# Substitutions in a minibinder against NinB

The target is the NinB protein from Pseudomonadota.

Target sequence: MRQRMLNPKSFLLIGASQQAAAQAFLANLPLDADEPLEVVVRERQKPRRMSQNALMWAGPLRDISEQAWVQGQRFAAEVWHEQFKRDYLPEEFDPELCLEGYRKWDFTPRGDRVLVGSTTMLTRRGMTQYLQMVEAAGAALGVQFGAREGQ

Starting minibinder: MRDARIRRFAKAFINFLEDHYRDNPDTYTEDDVVEDIREFLEYAGASQELTDEIVEEFLEERQ

Co-folded model of the target and the binder:
Amino acid sequence: MRQRMLNPKSFLLIGASQQAAAQAFLANLPLDADEPLEVVVRERQKPRRMSQNALMWAGPLRDISEQAWVQGQRFAAEVWHEQFKRDYLPEEFDPELCLEGYRKWDFTPRGDRVLVGSTTMLTRRGMTQYLQMVEAAGAALGVQFGAREGQ
Amino acid sequence: MRDARIRRFAKAFINFLEDHYRDNPDTYTEDDVVEDIREFLEYAGASQELTDEIVEEFLEERQ
């Protein structure tokens, strides 16, 4: 199976400079007749909101960072976020859970695995599943979540 | 105070957004980013005054 070499890319063609950037990008793409690339031009679709990610940071990650003690220590929300991504992001692409272009891991030149997955690349269903696991982990550590939004 | 707590978590969320923007600089406008920041601050319980301050600070840093 070929490793993905190109993430999906989109350009807002607001004016001439953005058009030039898109043209330059197209001019340098790798071409392979056996695995062709596709270019689609369409009217801009309304950008997907990051409401679930905003809720995650304002609620569950905040609550866990403030309340969970692990061996006498608490950790910043950013530290928990990195750990939860490693633990709970989908290991493989699943179109029900992941947006196009999603992958969890990449590799360094030395062959080491690097986490590249992002919660921004989860579908609404994928993010809901992810947050359920985050909240379960917090509950196991005795966290009481504030104004729970997902009643 | 409560404002300082909100500013701490807003900084964390904005750093998260900056990673996303760095990966997708041609897809989002500055208005899109500000909308995300405002939505976070609503969930965090920030006053309108604090929200406007944080948004203005964010925009000044991008100048």

All structures and outcomes here are computed by a structure prediction model, not measured, and real binding may differ.

## p.Arg2Glu/p.Phe9Leu/p.Ala12Gly

This mutant is predicted to improve binding and becomes the parent. Glu2 forms salt bridges with target Arg62 and Arg148, where arginine had no stable partner. In helix 1, Leu9 keeps phenylalanine's contact with target Arg62 and exchanges Glu66 and Ala77 for Trp57, while Gly12 only grazes target Trp57 and Glu78. The new charge pairs may outweigh the loss of salt bridges from binder Arg5 and Arg8 to target Glu66.

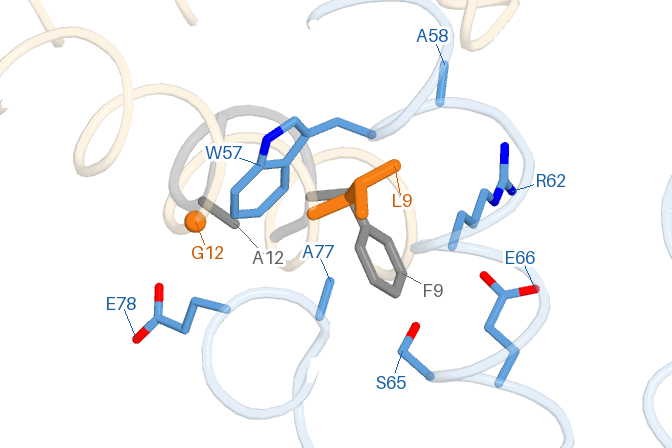
p.Phe9Leu and p.Ala12Gly near target Trp57, Arg62 and Glu78, with old side chains gray, new ones orange and target residues blue. Throughout, dashed lines are the polar contacts of just the one model drawn; the text follows the consensus of the predictions, so the two can differ.

## p.Phe13Tyr/p.Tyr28Phe/p.Glu39Gln/p.Tyr43Asn

Predicted affinity falls sharply, and the parent is kept. The binder adopts a different pose, in which Tyr13 loses target Ala54 and Trp57, Gln39 loses target Ser51, and Phe28 remains peripheral. Asn43 leaves target Ala54 and Leu55 to hydrogen-bond with Arg124 and Thr128. Making positions 13 and 43 more polar may undermine the original hydrophobic fit.

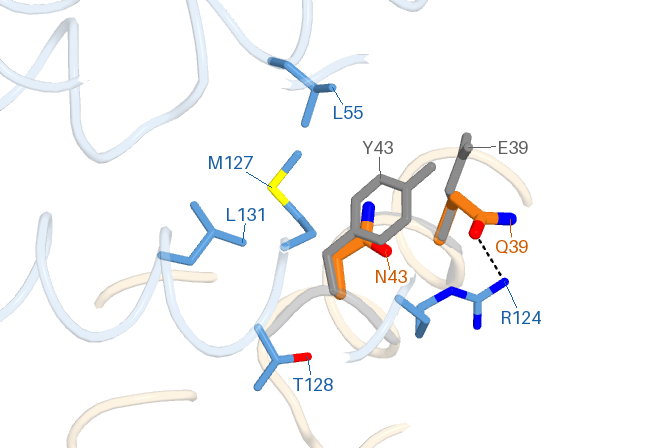
p.Tyr43Asn and p.Glu39Gln near target Leu55, Arg124 and Thr128, with the old binder laid onto the new pose.

## p.Lys11Arg/p.Glu35Asp/p.Tyr43Glu

The mutant ranks far lower than the parent. In helix 2, the shorter Asp35 loses the salt bridge to target Lys46, and Glu43 keeps target Leu55 but not Ala54. A carboxylate probably suits this nonpolar patch less well than a ring. Arg11 finds no lasting partner, and binder Glu2 and Ala44 lose their bonds to target Arg62.

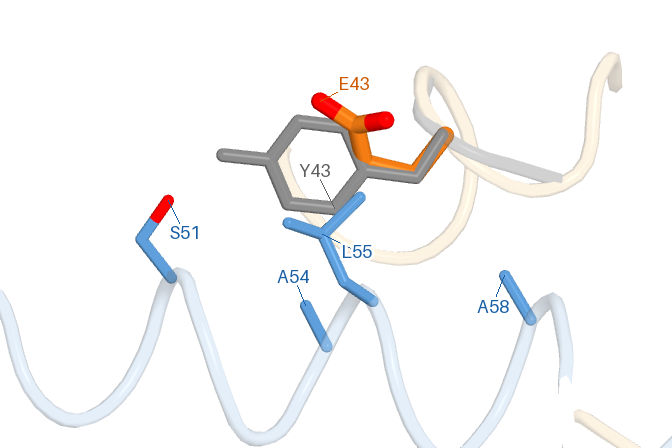
p.Tyr43Glu beside target Ala54 and Leu55.

## p.Leu9Val/p.Asp32Pro/p.Tyr43Asp

These substitutions are predicted to be strongly deleterious, and the binder cannot be placed reliably. Valine shortens a side chain that reached target Trp57 and Arg62, and aspartate removes the ring from target Ala54 and Leu55. Proline eliminates a salt bridge to target Arg44 and may distort helix 2. Any of these could be responsible.

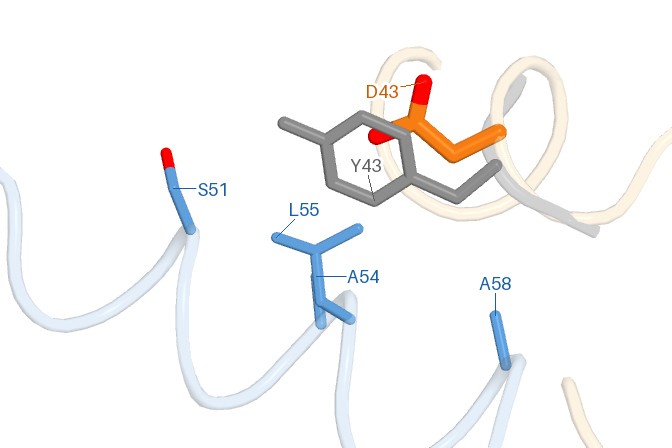
p.Tyr43Asp near target Ala54 and Leu55, with the mutant laid onto the parent's pose.

## p.Phe16Glu/p.Glu18Val/p.Asn24His

Predicted affinity rises, and this mutant is carried forward with a shifted pose. Phe16 in helix 1 lay against target Asn53, Trp57, His81 and Thr120. Glutamate keeps the Thr120 contact and hydrogen-bonds to target Trp57, His81 and Thr119, which suggests that the site offers donors a phenyl ring cannot use. Loop residue His24 gains a contact with target Met121, while Val18, like its predecessor, stays off the interface. Binder Arg5 also recovers its salt bridge to target Glu66, so the gain may have several sources.

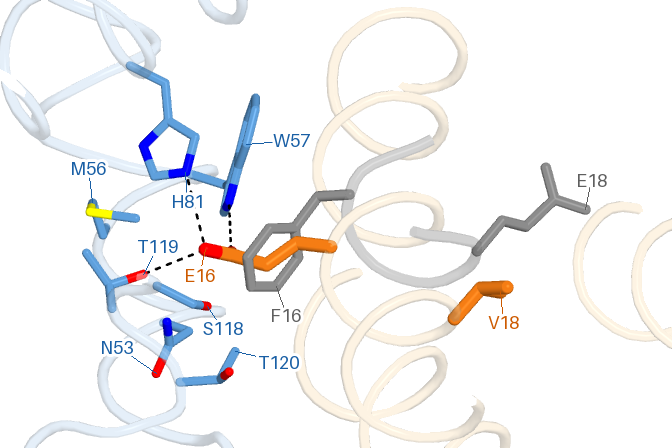
p.Phe16Glu and p.Glu18Val, with target Trp57, His81, Thr119 and Thr120.

## p.Phe13Trp/p.Glu16Ile/p.Tyr28Phe

The combination is predicted to weaken binding greatly, leaving no dependable pose. Isoleucine cannot make the hydrogen bonds of Glu16, and tryptophan may crowd the space Phe13 fills against target Asn53, Ala54 and Trp57. Phe28 removes the hydroxyl from a ring that touched target Met50.

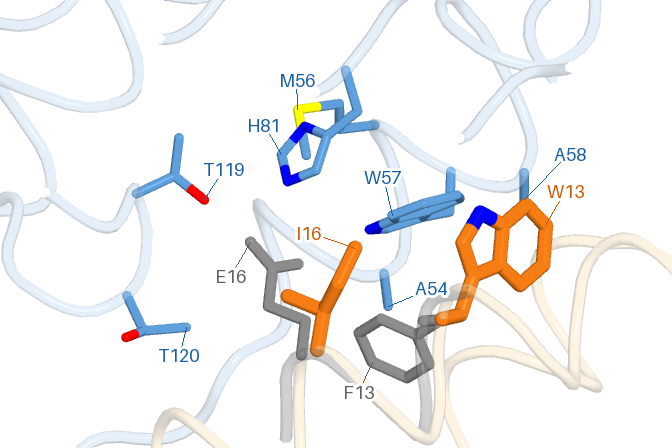
p.Glu16Ile and p.Phe13Trp near target Ala54, Trp57 and His81, with the mutant laid onto the parent's pose.

## p.Arg5Gln/p.Glu16Leu/p.Glu39Ala

Predicted binding is severely impaired, and the binder's position is uncertain. Three polar anchors go at once: Arg5 to target Glu66, Glu16 to target Trp57, His81 and Thr119, and Glu39 to target Arg49 and Ser51. Since phenylalanine was accommodated at position 16, a nonpolar residue there need not be the whole explanation.

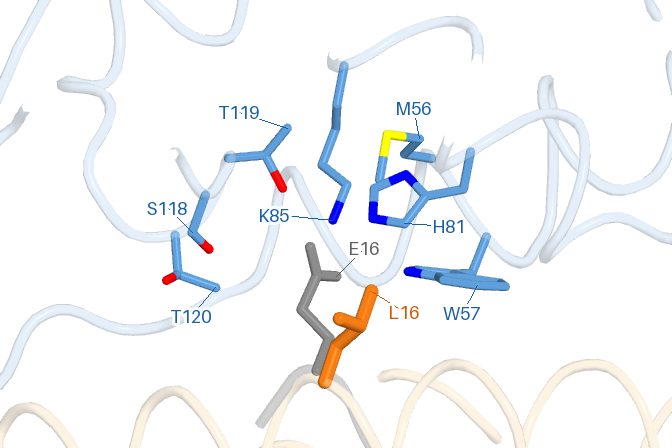
p.Glu16Leu near target Trp57, His81 and Thr119, with the mutant laid onto the parent's pose.

## p.Phe13Gln/p.Glu39Tyr/p.Glu42Pro

This mutant ranks far below the parent. Its pose shifts, with Gln13 hydrogen-bonding to target Asn53 and Trp57 but giving up Ala54. Tyr39 rests against target Ser51 and Ala54, and the salt bridges from binder positions 35, 36 and 39 to target Arg49 all disappear. Pro42 makes no contact but could disturb helix 2. The new hydrogen bonds apparently do not repay these losses.

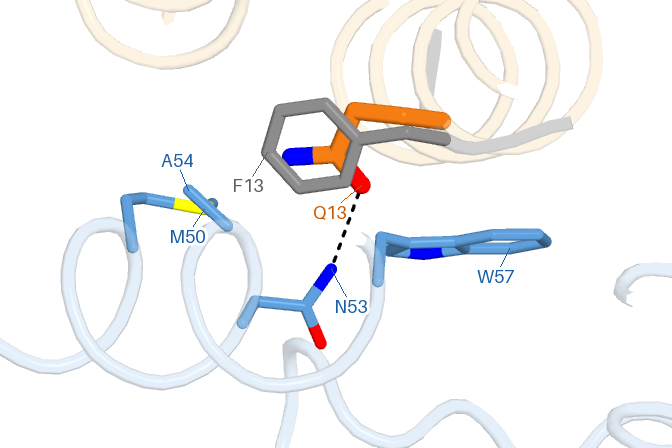
p.Phe13Gln among target Asn53, Ala54 and Trp57.

## p.Met1Leu/p.Leu9Tyr/p.Pro25Ala/p.Asp26Pro

A large fall in affinity is predicted, with no trustworthy placement of the binder. Met1 and Leu9 both lay against target Arg62, and tyrosine at position 9 adds bulk and a hydroxyl there. Pro25 and Asp26 had little or no target contact, but moving the proline may reshape their loop.

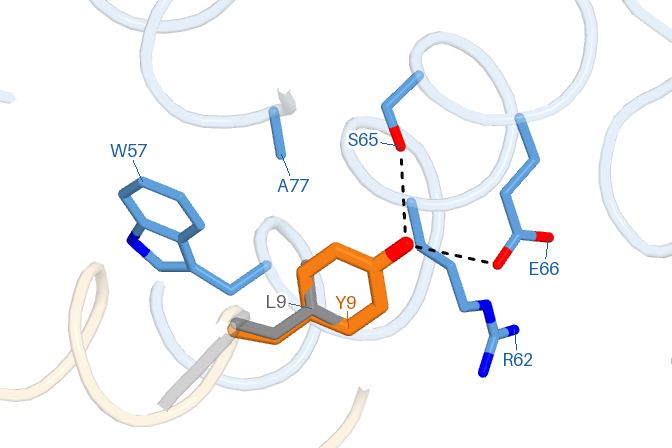
p.Leu9Tyr near target Trp57, Arg62 and Glu66.

## p.Met1Tyr/p.Leu9Trp/p.Phe40Tyr/p.Tyr43Asp

These substitutions are predicted to impair binding severely, and the complex has no reliable arrangement. Tyr1 and Trp9 enlarge two side chains that met target Arg62. Tyr40 adds a hydroxyl where phenylalanine covered target Ala54, Trp57 and Ala58, and Asp43 puts a charge where tyrosine covered target Leu55. Both crowding and unfavorable burial of polar groups are plausible.

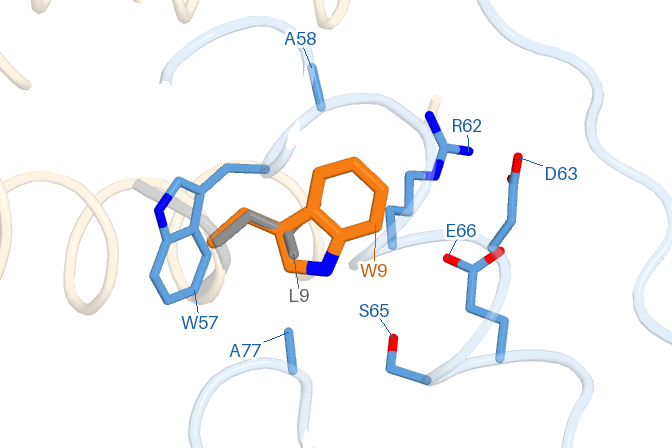
p.Leu9Trp near target Trp57 and Arg62, with the mutant laid onto the parent's pose.

## p.Leu9Glu/p.Gly12Ser/p.Thr27Ser

Predicted affinity drops steeply. Glu9 still touches target Arg62 but forms no salt bridge with it, and Ser27 remains marginal. Ser12 presses more closely on target Trp57 than glycine did, while binder Glu16 loses target Thr119 and Thr120. An unpaired charge and a disturbed Glu16 site may both contribute.

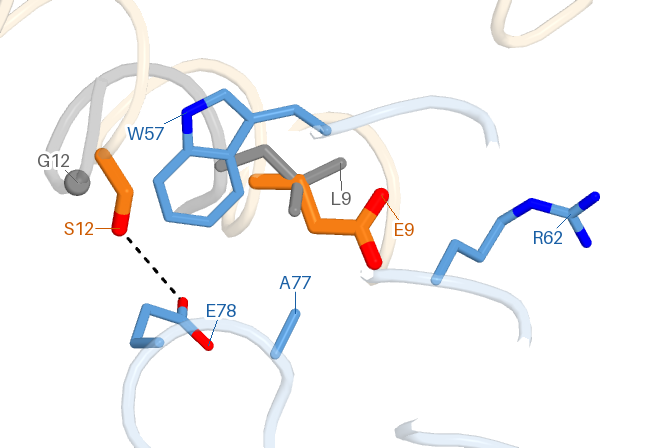
p.Leu9Glu and p.Gly12Ser beside target Trp57, Arg62 and Glu78.

## p.Leu17Val/p.His24Phe/p.Asp32Glu

The mutant is predicted to be strongly deleterious. Val17 retains target Met50, Phe24 retains target Met121, and Glu32 gains a salt bridge to target Arg44. Binder Tyr28 loses its contact with target Met50, and binder Asp36 its hydrogen bond to that residue's backbone, but these modest changes do not explain so large a decline.

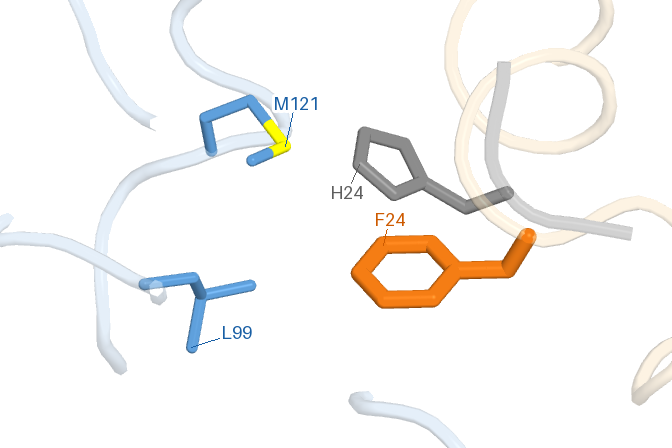
p.His24Phe beside target Met121 and Leu99.

## p.Asp26Ser/p.Glu39Asp/p.Ala44Leu

Binding is predicted to weaken markedly. The shorter Asp39 pairs with target Arg48 in place of Arg49 and Ser51, Leu44 leans on target Ala58, and Ser26 loses a faint contact with target Ser10. The pose shifts, separating binder Leu17 and His20 from target Met50. The changes in helix 2 may therefore unseat helix 1.

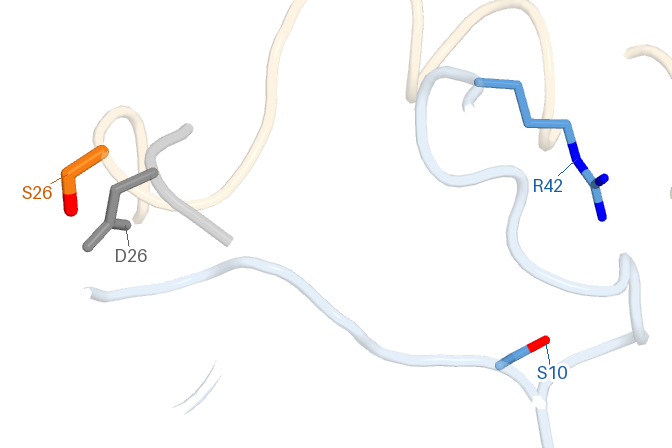
p.Asp26Ser near target Ser10 and Arg42.

## p.Glu2Gly/p.Lys11Arg/p.Phe40Met/p.Gly45Arg

This set is predicted to be beneficial and supplies the new parent. Met40 covers target Ala54, Trp57 and Ala58 as phenylalanine did, so the patch seems to accept a flexible hydrophobic chain. In the loop after helix 2, Arg45 adds a salt bridge to target Glu149, where glycine made no contact. Positions 2 and 11 have no stable partner before or after, Glu2 having already lost its earlier ones. Binder Arg8 now pairs with target Glu78, and binder Thr27 forms a backbone hydrogen bond with target Arg48. The added polar links are a plausible source of the gain.

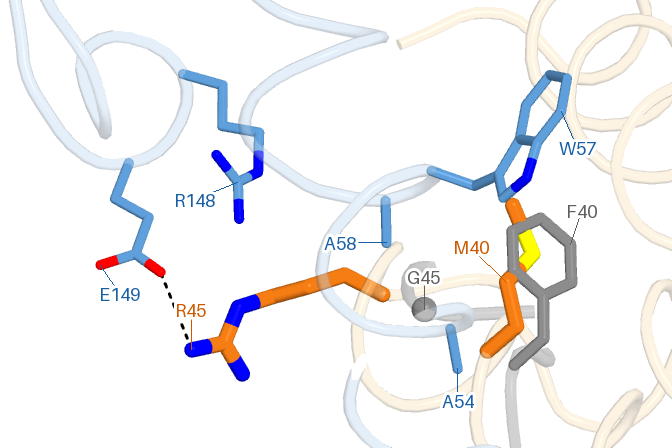
p.Phe40Met and p.Gly45Arg, with target Ala54, Trp57, Ala58 and Glu149.

## p.Met1Ser/p.Arg5Lys/p.Asp36Ala

The mutant ranks much lower than its parent. Ser1 loses target Arg62, and Lys5, though still positive, fails to keep arginine's salt bridge to target Glu66. Ala36 retains target Met50 but cannot pair with Arg49. The loop also loses the links from binder Asp26 and Thr27 to target Arg42 and Arg48, so the cost is probably spread across the interface.

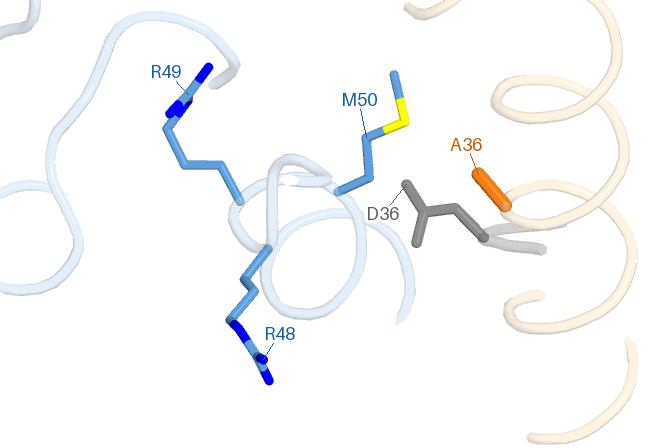
p.Asp36Ala beside target Arg48, Arg49 and Met50.

## p.Gly2Glu/p.Arg5Lys/p.Asp36Ala

Predicted affinity falls substantially. Glu2 finds no partner, and Lys5 and Ala36 again forfeit the salt bridges to target Glu66 and Arg49. Binder His20 and His24 also lose target Met50 and Met121, respectively. Because Met1 is intact here, the two substitutions shared with the previous mutant are the likelier cause.

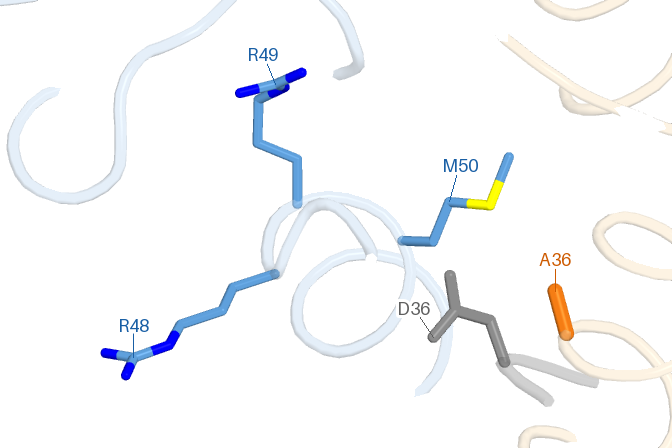
p.Asp36Ala with target Arg49 and Met50.

## p.Tyr28Leu/p.Asp36Ala/p.Glu53Arg

These substitutions are predicted to impair binding. Leu28 keeps target Met50 but loses tyrosine's contact with Arg48, and Ala36 loses target Arg49 and only brushes Met50. Position 53 in helix 3 stays away from the target. The decline is milder than in the two mutants combining Ala36 with Lys5, which hints that losing Arg5 carries its own cost.

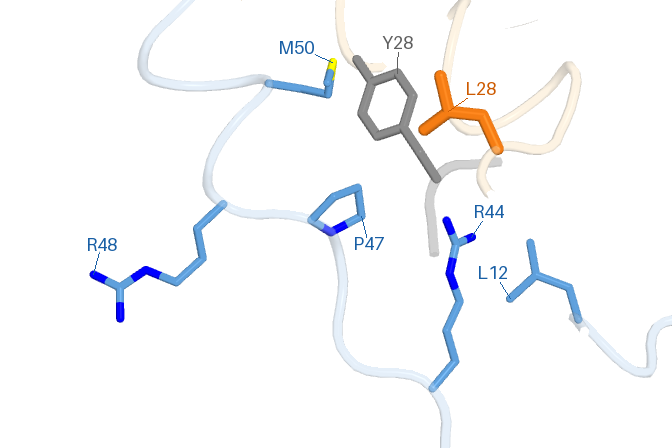
p.Tyr28Leu near target Pro47, Arg48 and Met50.

## p.Arg5Asn/p.His20Tyr/p.Tyr28Met

The mutant ranks lower than the parent. Asn5 reduces the salt bridge with target Glu66 to a hydrogen bond. Tyr20 keeps target Met50 and Thr120 but lacks histidine's hydrogen bond to Thr120, and Met28 moves from target Arg48 and Met50 to Pro47. Each replacement appears to preserve only part of the original interaction.

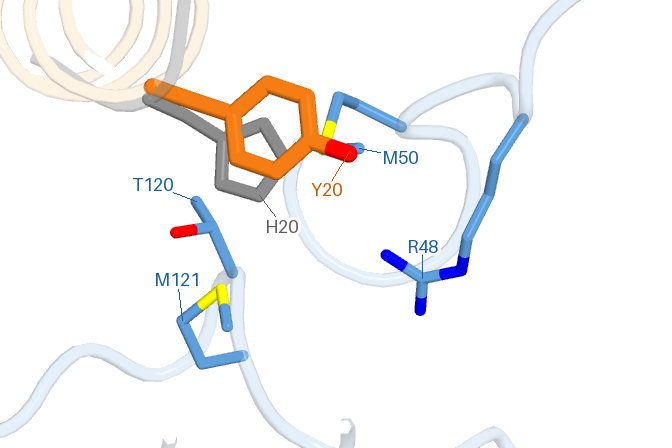
p.His20Tyr beside target Met50, Thr120 and Met121.

## p.Arg8Met/p.Asp23Glu/p.Glu39Ser/p.Tyr43Phe

A large loss of affinity is predicted. Met8 gives up the salt bridge to target Glu78, and Ser39 no longer engages target Arg49 or Ser51. Phe43 preserves the contacts with target Ala54 and Leu55, and position 23 remains off the interface, so the two lost charges are the more likely explanation.

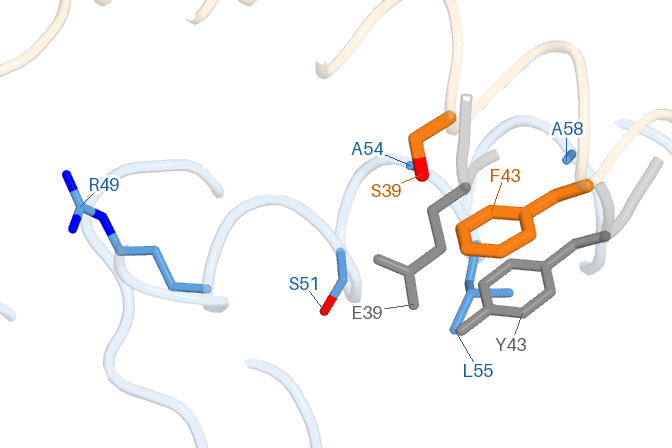
p.Tyr43Phe and p.Glu39Ser near target Arg49, Ser51, Ala54 and Leu55.

## The final design

The best design is the parent produced by p.Glu2Gly/p.Lys11Arg/p.Phe40Met/p.Gly45Arg, which also carries p.Phe9Leu/p.Ala12Gly and p.Phe16Glu/p.Glu18Val/p.Asn24His. It is predicted to bind far better than the starting design, and its interface is modelled with confidence.

Final sequence: MGDARIRRLARGFINELVDHYRDHPDTYTEDDVVEDIREMLEYARASQELTDEIVEEFLEERQ

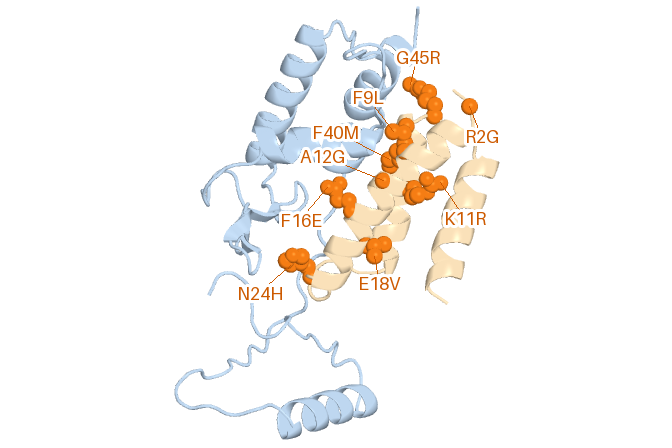
The final complex, with the target pale blue, the binder pale orange and side chains that differ from the start as orange spheres.

## What NinB favors in a binder

The predictions favor a hydrophobic center ringed by matched polar groups, although no substitution was tested alone. Binder Phe13, Met40 and Tyr43 cover the target helix bearing Ala54, Leu55, Trp57 and Ala58. Leu9 meets target Arg62, while Leu17, His20 and Tyr28 surround target Met50. These sites appear to suit hydrophobic or ring-bearing side chains of the right size, with a very small residue at position 12.

Around this center, the favored design places glutamate at position 16 to accept hydrogen bonds from target Trp57, His81 and Thr119, and histidines at 20 and 24 against target Thr120 and Met121. Acidic residues at 35, 36 and 39 surround target Arg49. Arginines at 5, 8 and 45 pair with target Glu66, Glu78 and Glu149, respectively.

The predictions disfavor mutants that put small polar or acidic residues at position 43, replace Phe13, introduce valine, glutamate, tyrosine or tryptophan at position 9, or place proline in helix 2. They also argue against removing the charge from positions 5, 8, 16, 36 and 39. Even conservative exchanges deserve caution, since Lys5 and Asp39 each keep the charge but lose the original partner.